Single-residue changes in a nanobody modelled against a Halieaceae thioesterase family protein

Target sequence: MVISPRFYETDAQGHISNVSIVGWFEAARTSLLTRVLADDVSSQVQWMLANVNIDYLAETYFGSDVTIVLDKVTVGNTSLIMDCVMTQEGRECVRGRAVLVNIDPNSRKKQPVSDELRRKIQGLLPEA

Starting nanobody sequence: EVQLVESGGGLVQAGGSLRLSCVASGITIARDTLAWYRQPPGNERDWVATILRDVTTYADSVKGRFTVSRDNAKNTLYLQMNSLEPEDTATYYCWDDKSKIWGQGTLVTVSS

This is the structural model for those sequences.
Amino acid sequence: MVISPRFYETDAQGHISNVSIVGWFEAARTSLLTRVLADDVSSQVQWMLANVNIDYLAETYFGSDVTIVLDKVTVGNTSLIMDCVMTQEGRECVRGRAVLVNIDPNSRKKQPVSDELRRKIQGLLPEA
Amino acid sequence: EVQLVESGGGLVQAGGSLRLSCVASGITIARDTLAWYRQPPGNERDWVATILRDVTTYADSVKGRFTVSRDNAKNTLYLQMNSLEPEDTATYYCWDDKSKIWGQGTLVTVSS
């Protein structure tokens, strides 16, 4: 996912704001997960964010595009961990890790990630 | 009563353009994650595009030809389809992730 930062999204020194970065990681995760909704299995799932961790590794600046990609995905029994990386000009600037819980939208309880959904989520990673 | 209603589908020649609309009623879709999907005849439903706030993403097969947008004042999601190909023939559905509802679909037929 490629994003062109706006000057409005920068601090007084021209660095990208932390709030904007958190929002961009949310958009990346949401877009990736909507791709797996192409069948009926995914429509029976609601992902609930349980935790997010953002590591700021280098400064990010206005004037150059950023790219967010899925680096790693770990599928547990009822949970999903998504590790995304943001780069600018070929440099790794931010890492975001999110823990999502699989909720049945009807019962509102945790539910196991089905084998089919697990396979589709693993398919979001690029081949080696 | 909550519903999404797609419109704007029809028969079009290859290379032509169409604009699809998805109007929401009974809910406000401003700031929701919205998506377009399509189901070709006899096939599974495929993801086409997603919009979240100002960020859009597209399936590789439509990138550069299709544009998703929204008009919050009209409570409407749009899909502009340019350079249509016969392979784009499908029933197109809109989806609101927050409410977990589908539209009823609008048929697009692209003839050679």
């Amino acid at each position: 996912m490629v994003i062109s930062p706006r000057f409005y999204e920068t601090d007084a020194q021209g660095h990208i704001s932390n709030v904007s970065i958190v929002g961009w990681f949310e958009a990346a995760r949401t877009s990736l997960l909507t791709r797996v909704l192409a069948d009926d299995v995914s429509s029976q799932v609601q992902w609930m964010l349980a935790n997010v961790n953002i590591d700021y590794l280098a400064e990010t600046y206005f004037g150059s595009d950023v790219t967010i990609v899925l680096d790693k995905v770990t599928v547990g029994n009822t949970s999903l961990i998504m590790d995304c990386v943001m780069t600018q000009e070929g440099r790794e600037c931010v890492r975001g890790r999110a823990v999502l819980v699989n909720i049945d939208p009807n019962s509102r309880k945790k539910q196991p990630v089905s084998d089919e959904l697990r396979r589709k989520i693993q398919g979001l990673l690029p081949e080696a | 009563e909550v519903q999404l209603v797609e419109s704007g589908g029809g028969l079009v020649q290859a290379g032509g353009s169409l604009r699809l609309s998805c109007v929401a009623s009974g809910i406000t879709i401003a700031r929701d994650t919205l998506a377009w999907y399509r189901q070709p005849p006899g096939n599974e439903r495929d993801w086409v595009a997603t919009i979240l706030r100002d960020v859009t993403t597209y399936a590789d097969s439509v990138k550069g030809r299709f544009t998703v947008s929204r008009d919050n004042a009209k409570n409407t999601l749009y899909l502009q389809m340019n350079s249509l190909e016969p392979e784009d023939t499908a029933t197109y559905y809109c989806w609101d992730d927050k409410s977990k509802i589908w539209g009823q679909g609008t048929l697009v037929t692209v003839s050679s």

The site centred on a helical stretch of the target. The binder's CDR2 lay against target Gly23, Glu26, Ala27 and Ser31 and reached Met1 and Arg6, while CDR1 touched target Thr30. Framework and CDR3 residues met target Thr34, Arg35, Leu37, Ala38 and Val45. Numbering is sequential along each chain and follows no antibody scheme. All structures and binding outcomes here were computed, and none was measured.

The change p.Val55Tyr, in CDR2, tightened the binder's predicted hold on the target and was kept. Valine had packed against target Met1 and Ala27. Tyrosine preserved both contacts, reached Ile3 and formed a hydrogen bond with target Trp24. A long ring with a polar tip appeared to suit this largely nonpolar patch.

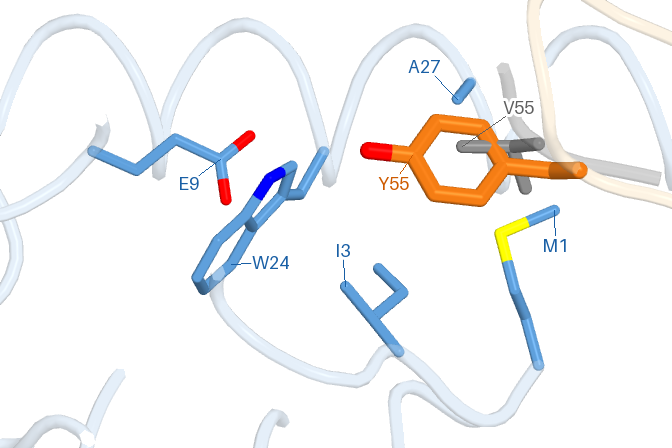
The p.Val55Tyr change beside target Met1, Ile3, Glu9, Trp24 and Ala27, with the old side chain in gray, the new one in orange and target residues in blue. Here and below, any dashes link polar atoms that lie close in one sampled model; the discussion ignores those that don't recur across predictions.

For predicted binding, p.Thr33Ser in CDR1 was detrimental relative to the best design so far, and it was dropped. Threonine had rested on target Thr30, whereas serine only grazed Thr30 and Thr34. Binder Thr50 gained packing on target Ser31 but lost its hydrogen bond to Thr34. The missing methyl group probably left this spot underfilled.

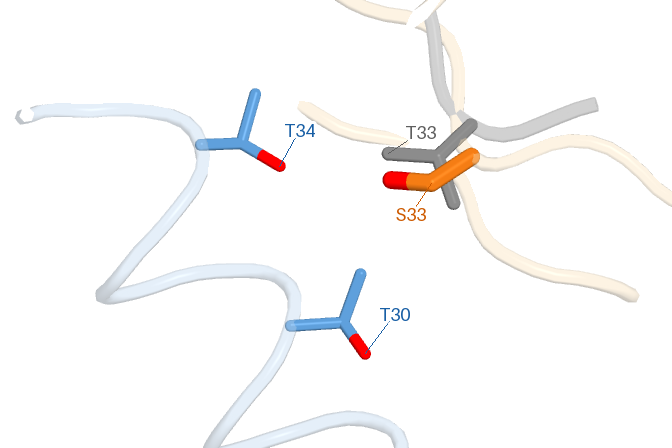
The p.Thr33Ser change beside target Thr30 and Thr34.

Once p.Tyr55Leu was introduced, the modelled interaction weakened, so tyrosine stayed. Leucine still touched target Met1 and Ile3 but lost Ala27 and could not form the hydrogen bond to Trp24. Binder Thr57 also lost its hydrogen bond to target Ser31, although binder Thr50 gained packing there. Hydrophobic bulk alone seemed insufficient.

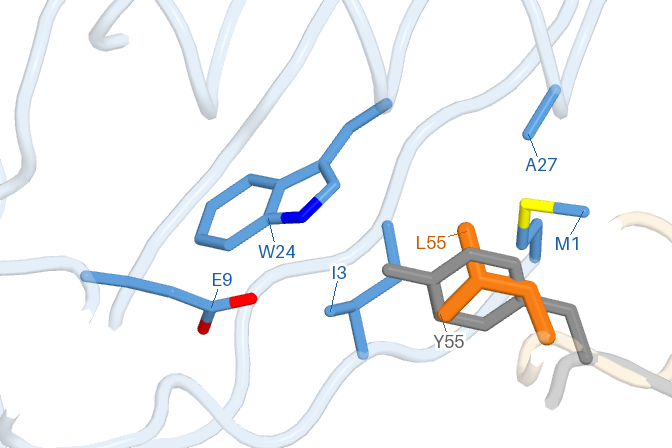
The p.Tyr55Leu change beside target Met1, Ile3, Glu9, Trp24 and Ala27.

For p.Thr33Gln, the computed verdict was strongly unfavorable, and the mutant was discarded. No reliable binding position was found, so its contacts could not be read. Glutamine is longer and more flexible than threonine and may have fitted poorly against target Thr30.

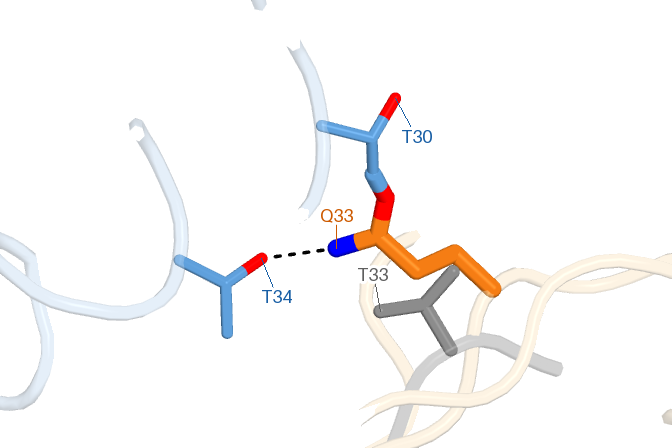
The p.Thr33Gln change beside target Thr30 and Thr34.

The CDR2 change p.Arg53Phe weakened the predicted interaction and was not retained. Arginine had donated a hydrogen bond to the backbone of target Gly23, near the acidic Glu26. Phenylalanine, with neither a donor nor a charge, found no lasting contact. At target Ser31, binder Thr57 lost its hydrogen bond and binder Thr50 gained packing.

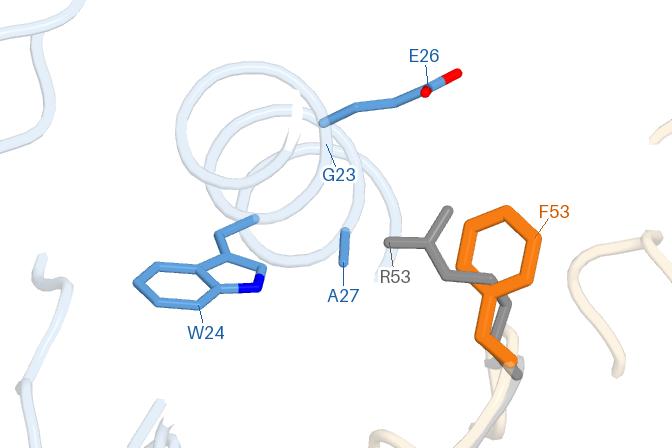
The p.Arg53Phe change beside target Gly23, Trp24, Glu26 and Ala27.

Under p.Lys100Gln, in CDR3, predicted affinity went up, and this mutant became the best design so far. Lysine had formed a hydrogen bond with the backbone of target Val45, while glutamine only brushed Gln44 and Val45. These contacts did not explain the gain, though removing a charge from the interface edge may have helped.

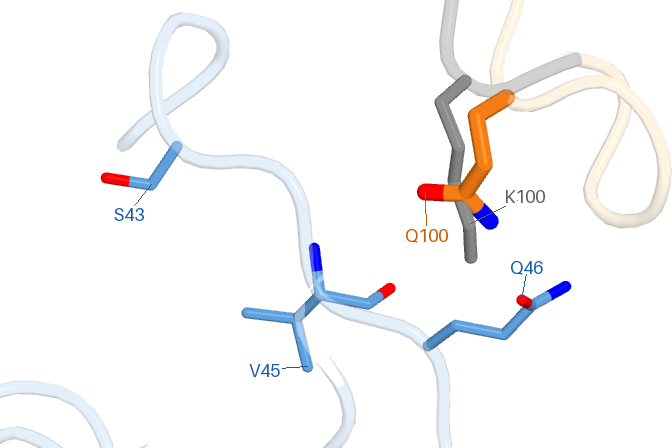
The p.Lys100Gln change beside target Ser43, Val45 and Gln46.

With p.Tyr55Lys, the modelled hold was far looser, and the change was rejected. In the best design so far, tyrosine packed against target Met1, Ile3, Trp24 and Ala27 and made hydrogen bonds to Glu9 and Trp24. The lysine mutant could not be placed confidently. A flexible, charged chain was probably a poor substitute for a ring among these mostly nonpolar neighbours.

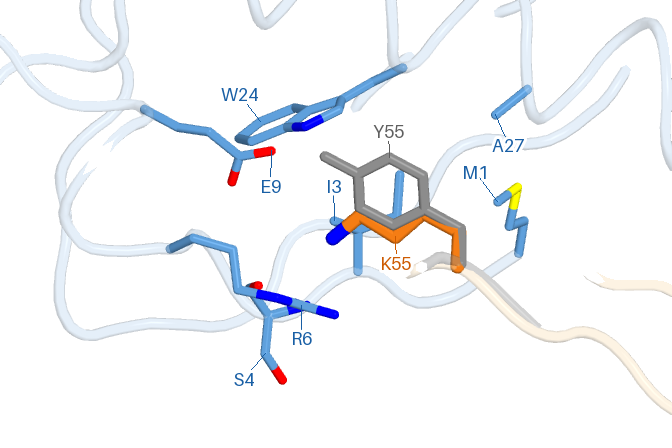
The p.Tyr55Lys change, overlaid on the earlier design's pose, beside target Met1, Ile3, Arg6, Glu9, Trp24 and Ala27.

In terms of computed binding, p.Tyr55Met was detrimental and was set aside. Methionine maintained packing on target Met1, Ile3 and Ala27 but gave up all contact with Trp24 and Glu9. As with leucine, this suggested that tyrosine's ring and hydroxyl supplied something a simple nonpolar chain could not.

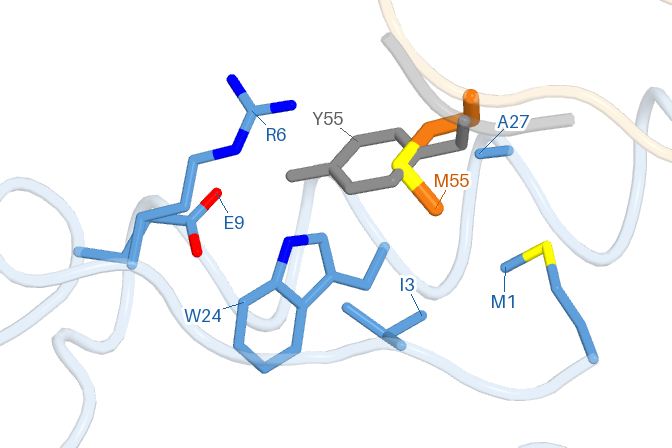
The p.Tyr55Met change beside target Met1, Ile3, Arg6, Glu9, Trp24 and Ala27.

After p.Trp95Arg was made in CDR3, the predicted interaction strengthened, and the change was carried forward. Tryptophan had covered target Thr34 and Leu37, whereas arginine packed on Leu37 alone. Binder Gln100 gained a hydrogen bond to the target Val45 backbone, while binder Tyr55 and Trp102 lost packing on target Trp24 and Val41, respectively. The benefit may have been indirect, with a slimmer side chain letting CDR3 settle differently.

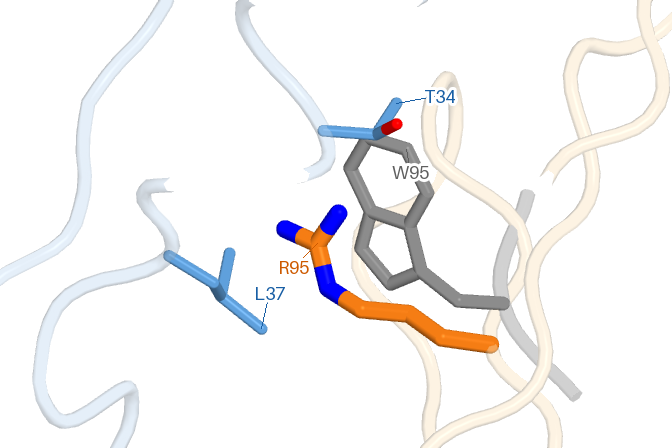
The p.Trp95Arg change beside target Thr34 and Leu37.

The modelled verdict on p.Thr57Pro, in CDR2, was strongly unfavorable, so threonine remained. Threonine had formed a hydrogen bond with target Ser31, and the proline mutant yielded no dependable complex. Proline has no polar side chain and restricts the backbone, so it may have both removed that bond and distorted CDR2.

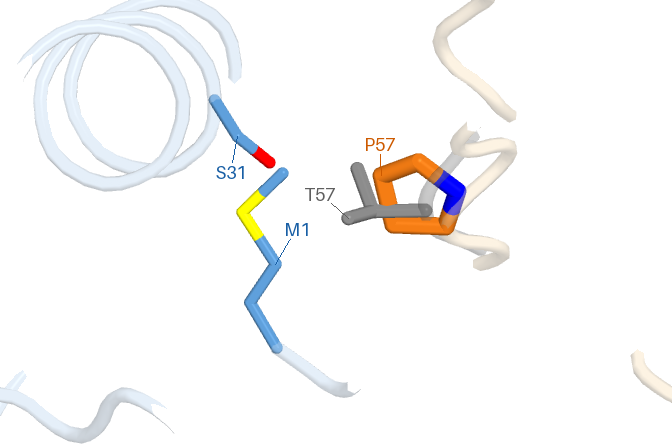
The p.Thr57Pro change beside target Met1 and Ser31.

The change p.Thr57Asp left the predicted interaction about the same and was not adopted. Aspartate kept the hydrogen bond to target Ser31 and packed against Met1 and Ser31. Binder Tyr37 and Arg45 gained packing on target Ala38, and binder Tyr55 gained a hydrogen bond to target Arg6, without net benefit. A short polar side chain able to bond with Ser31 seemed to be enough.

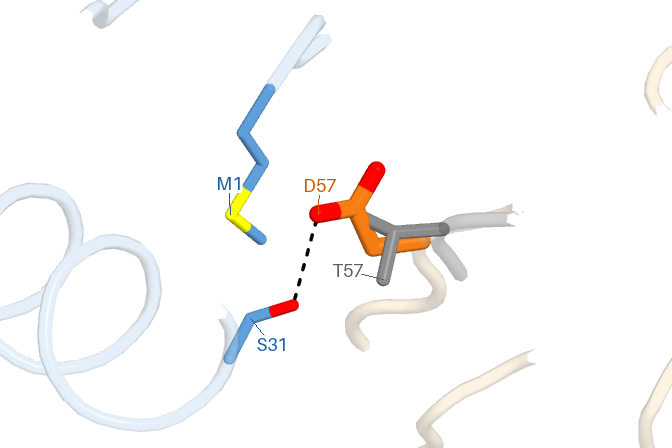
The p.Thr57Asp change beside target Met1 and Ser31.

Under p.Asp97Gly, in CDR3, computed affinity fell steeply, and the mutant was dropped. Aspartate had only skimmed target Thr30 and Thr34, yet the glycine mutant had no trustworthy placement. Such light contacts could not account for the loss. Aspartate may instead have supported the shape of the loop, which glycine would make more flexible.

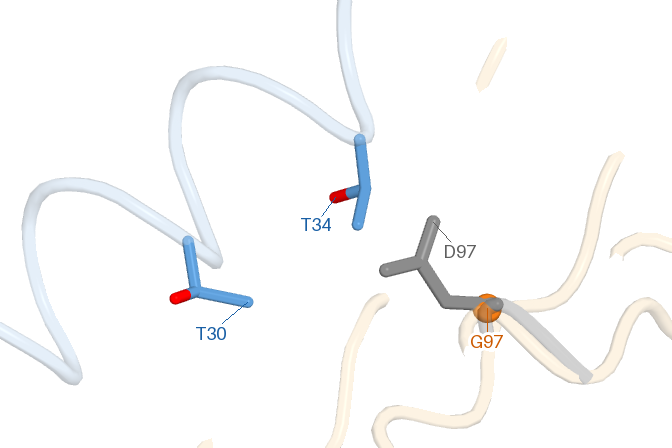
The p.Asp97Gly change, overlaid on the earlier design's pose, beside target Thr30 and Thr34.

Tried again on the best design so far, p.Thr33Gln left the predicted hold much looser and was rejected. Threonine's packing on target Thr30 once more gave way to an uncertain complex. The intervening CDR3 changes had apparently done nothing to accommodate a longer side chain here.

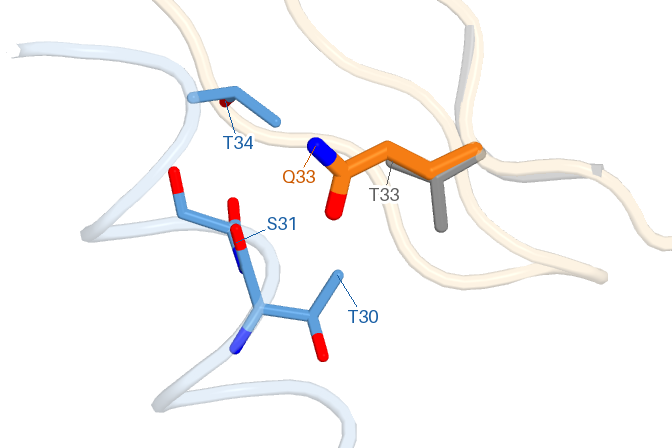
The p.Thr33Gln change, overlaid on the earlier design's pose, beside target Thr30, Ser31 and Thr34.

For modelled binding, p.Asp97Phe was detrimental, and aspartate was retained. Unlike the lightly touching aspartate, phenylalanine packed against target Thr34 and Leu37. Binder Tyr37, Tyr55 and Thr57 also gained packing, although binder Trp102 lost its contact with target Leu37. More contact did not bring a better prediction, which was consistent with a structural role for aspartate.

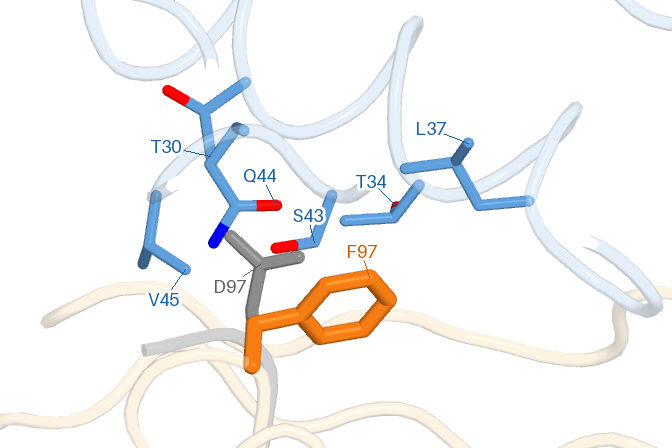
The p.Asp97Phe change beside target Thr30, Thr34, Leu37 and Val45.

Once p.Arg95Tyr was introduced, the computed interaction weakened sharply, so arginine stayed. Both side chains packed on target Leu37, and binder Tyr55 and Thr57 even gained packing on target Trp24 and Ser31, respectively. The contacts left the drop unexplained. Since arginine outperformed both aromatic residues, its charge or flexibility may have mattered.

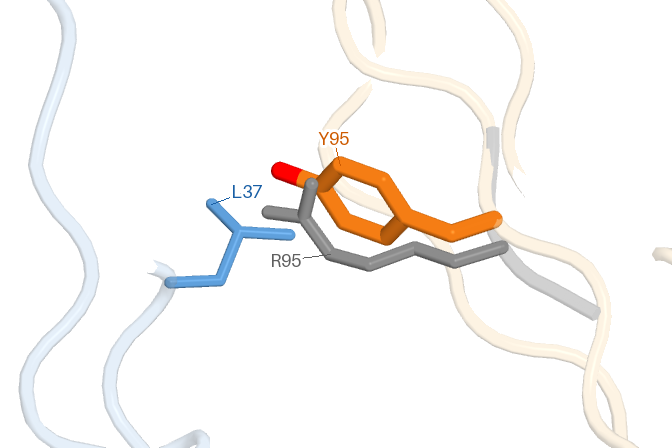
The p.Arg95Tyr change beside target Leu37.

The predicted verdict on p.Leu52Val, in CDR2, was favorable, and this mutant became the best design so far. Leucine had packed on target Ala27 and Thr30, and valine kept both and added Ser31. Binder Tyr55 regained packing on target Trp24, while binder Trp102 lost target Leu37. The shorter side chain probably let CDR2 sit more snugly against the helix.

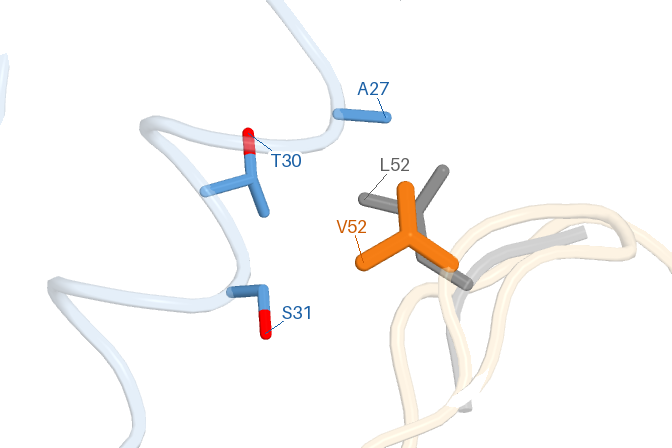
The p.Leu52Val change beside target Ala27, Thr30 and Ser31.

Repeated with binder Val52 in place, p.Tyr55Leu weakened the modelled interaction and was discarded. Tyrosine had packed against target Ile3, Trp24 and Ala27 and bonded to Glu9 and Trp24. Leucine reached only Met1 and Ile3, again suggesting that this patch rewarded a ring with a polar tip.

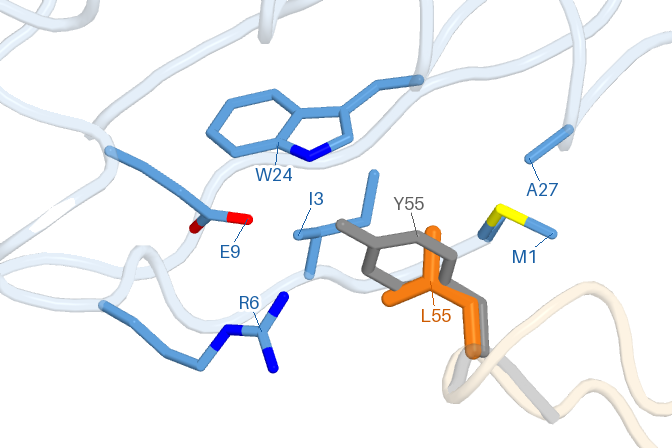
The p.Tyr55Leu change beside target Met1, Ile3, Glu9, Trp24 and Ala27.

Under p.Asp97Gln, predicted affinity dropped heavily, and the change was not kept. Aspartate had made only glancing contact with target Thr34 and Leu37, and the glutamine mutant settled into no reliable position. Polarity alone did not seem to replace aspartate, so its short length or negative charge may have been important to the loop.

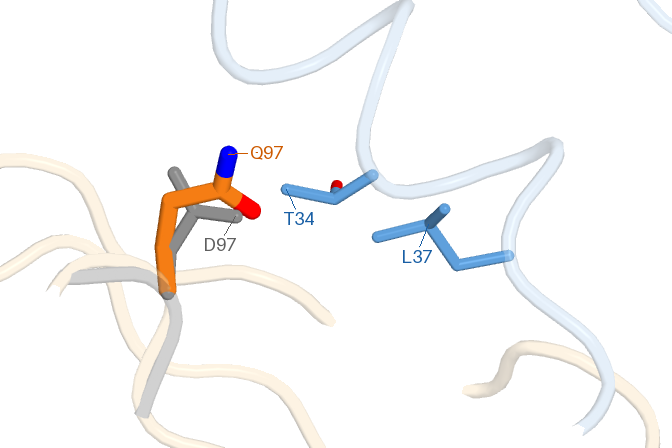
The p.Asp97Gln change, overlaid on the earlier design's pose, beside target Thr34 and Leu37.

Applied to the design carrying Val52, p.Thr33Gln left the computed hold far looser and was rejected. This time the complex could be modelled. Glutamine packed on target Thr30, as threonine had, and binder Arg53 gained packing on target Gly23. The contacts did not explain the loss, although the results with serine and glutamine together pointed to a narrow size preference.

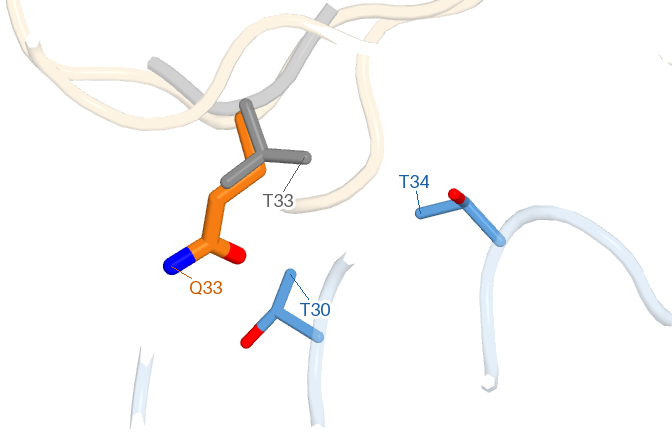
The p.Thr33Gln change beside target Thr30 and Thr34.

The best design overall carried p.Leu52Val, p.Val55Tyr, p.Trp95Arg and p.Lys100Gln. It was predicted to bind far better than the starting nanobody, and its interface was modelled with confidence.

Final nanobody sequence: EVQLVESGGGLVQAGGSLRLSCVASGITIARDTLAWYRQPPGNERDWVATIVRDYTTYADSVKGRFTVSRDNAKNTLYLQMNSLEPEDTATYYCRDDKSQIWGQGTLVTVSS

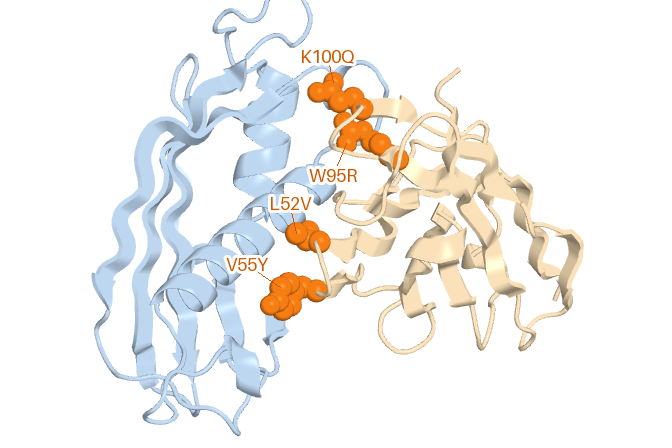
The whole final complex, with the target in pale blue, the binder in pale orange and the side chains that differ from the start as orange spheres.

The predictions favored an interface carried mainly by CDR2. Binder position 55 was best served by tyrosine, which packed on target Ile3, Trp24 and Ala27 and bonded to Glu9 and Trp24. Compact valine suited position 52, against target Ala27, Thr30 and Ser31, and a short polar residue, threonine or aspartate, suited position 57 at target Ser31. Binder Arg53 bonded to the target Gly23 backbone and paired with Glu26, while binder Asp54, never varied, paired with target Arg6.

Outside CDR2, the predictions favored binder Thr33 against target Thr30 and binder Gln100 at the target Val45 backbone, along with binder Arg95 and Asp97, whose value was not evident from their contacts. Unvaried binder residues Tyr37, Arg45, Trp47, Thr50 and Trp102 completed the interface along target Ser31 to Ser43. The computed results argued against aliphatic residues or lysine at binder position 55, phenylalanine at 53, proline at 57, serine or glutamine at 33, aromatic residues at 95, and glycine, phenylalanine or glutamine at 97.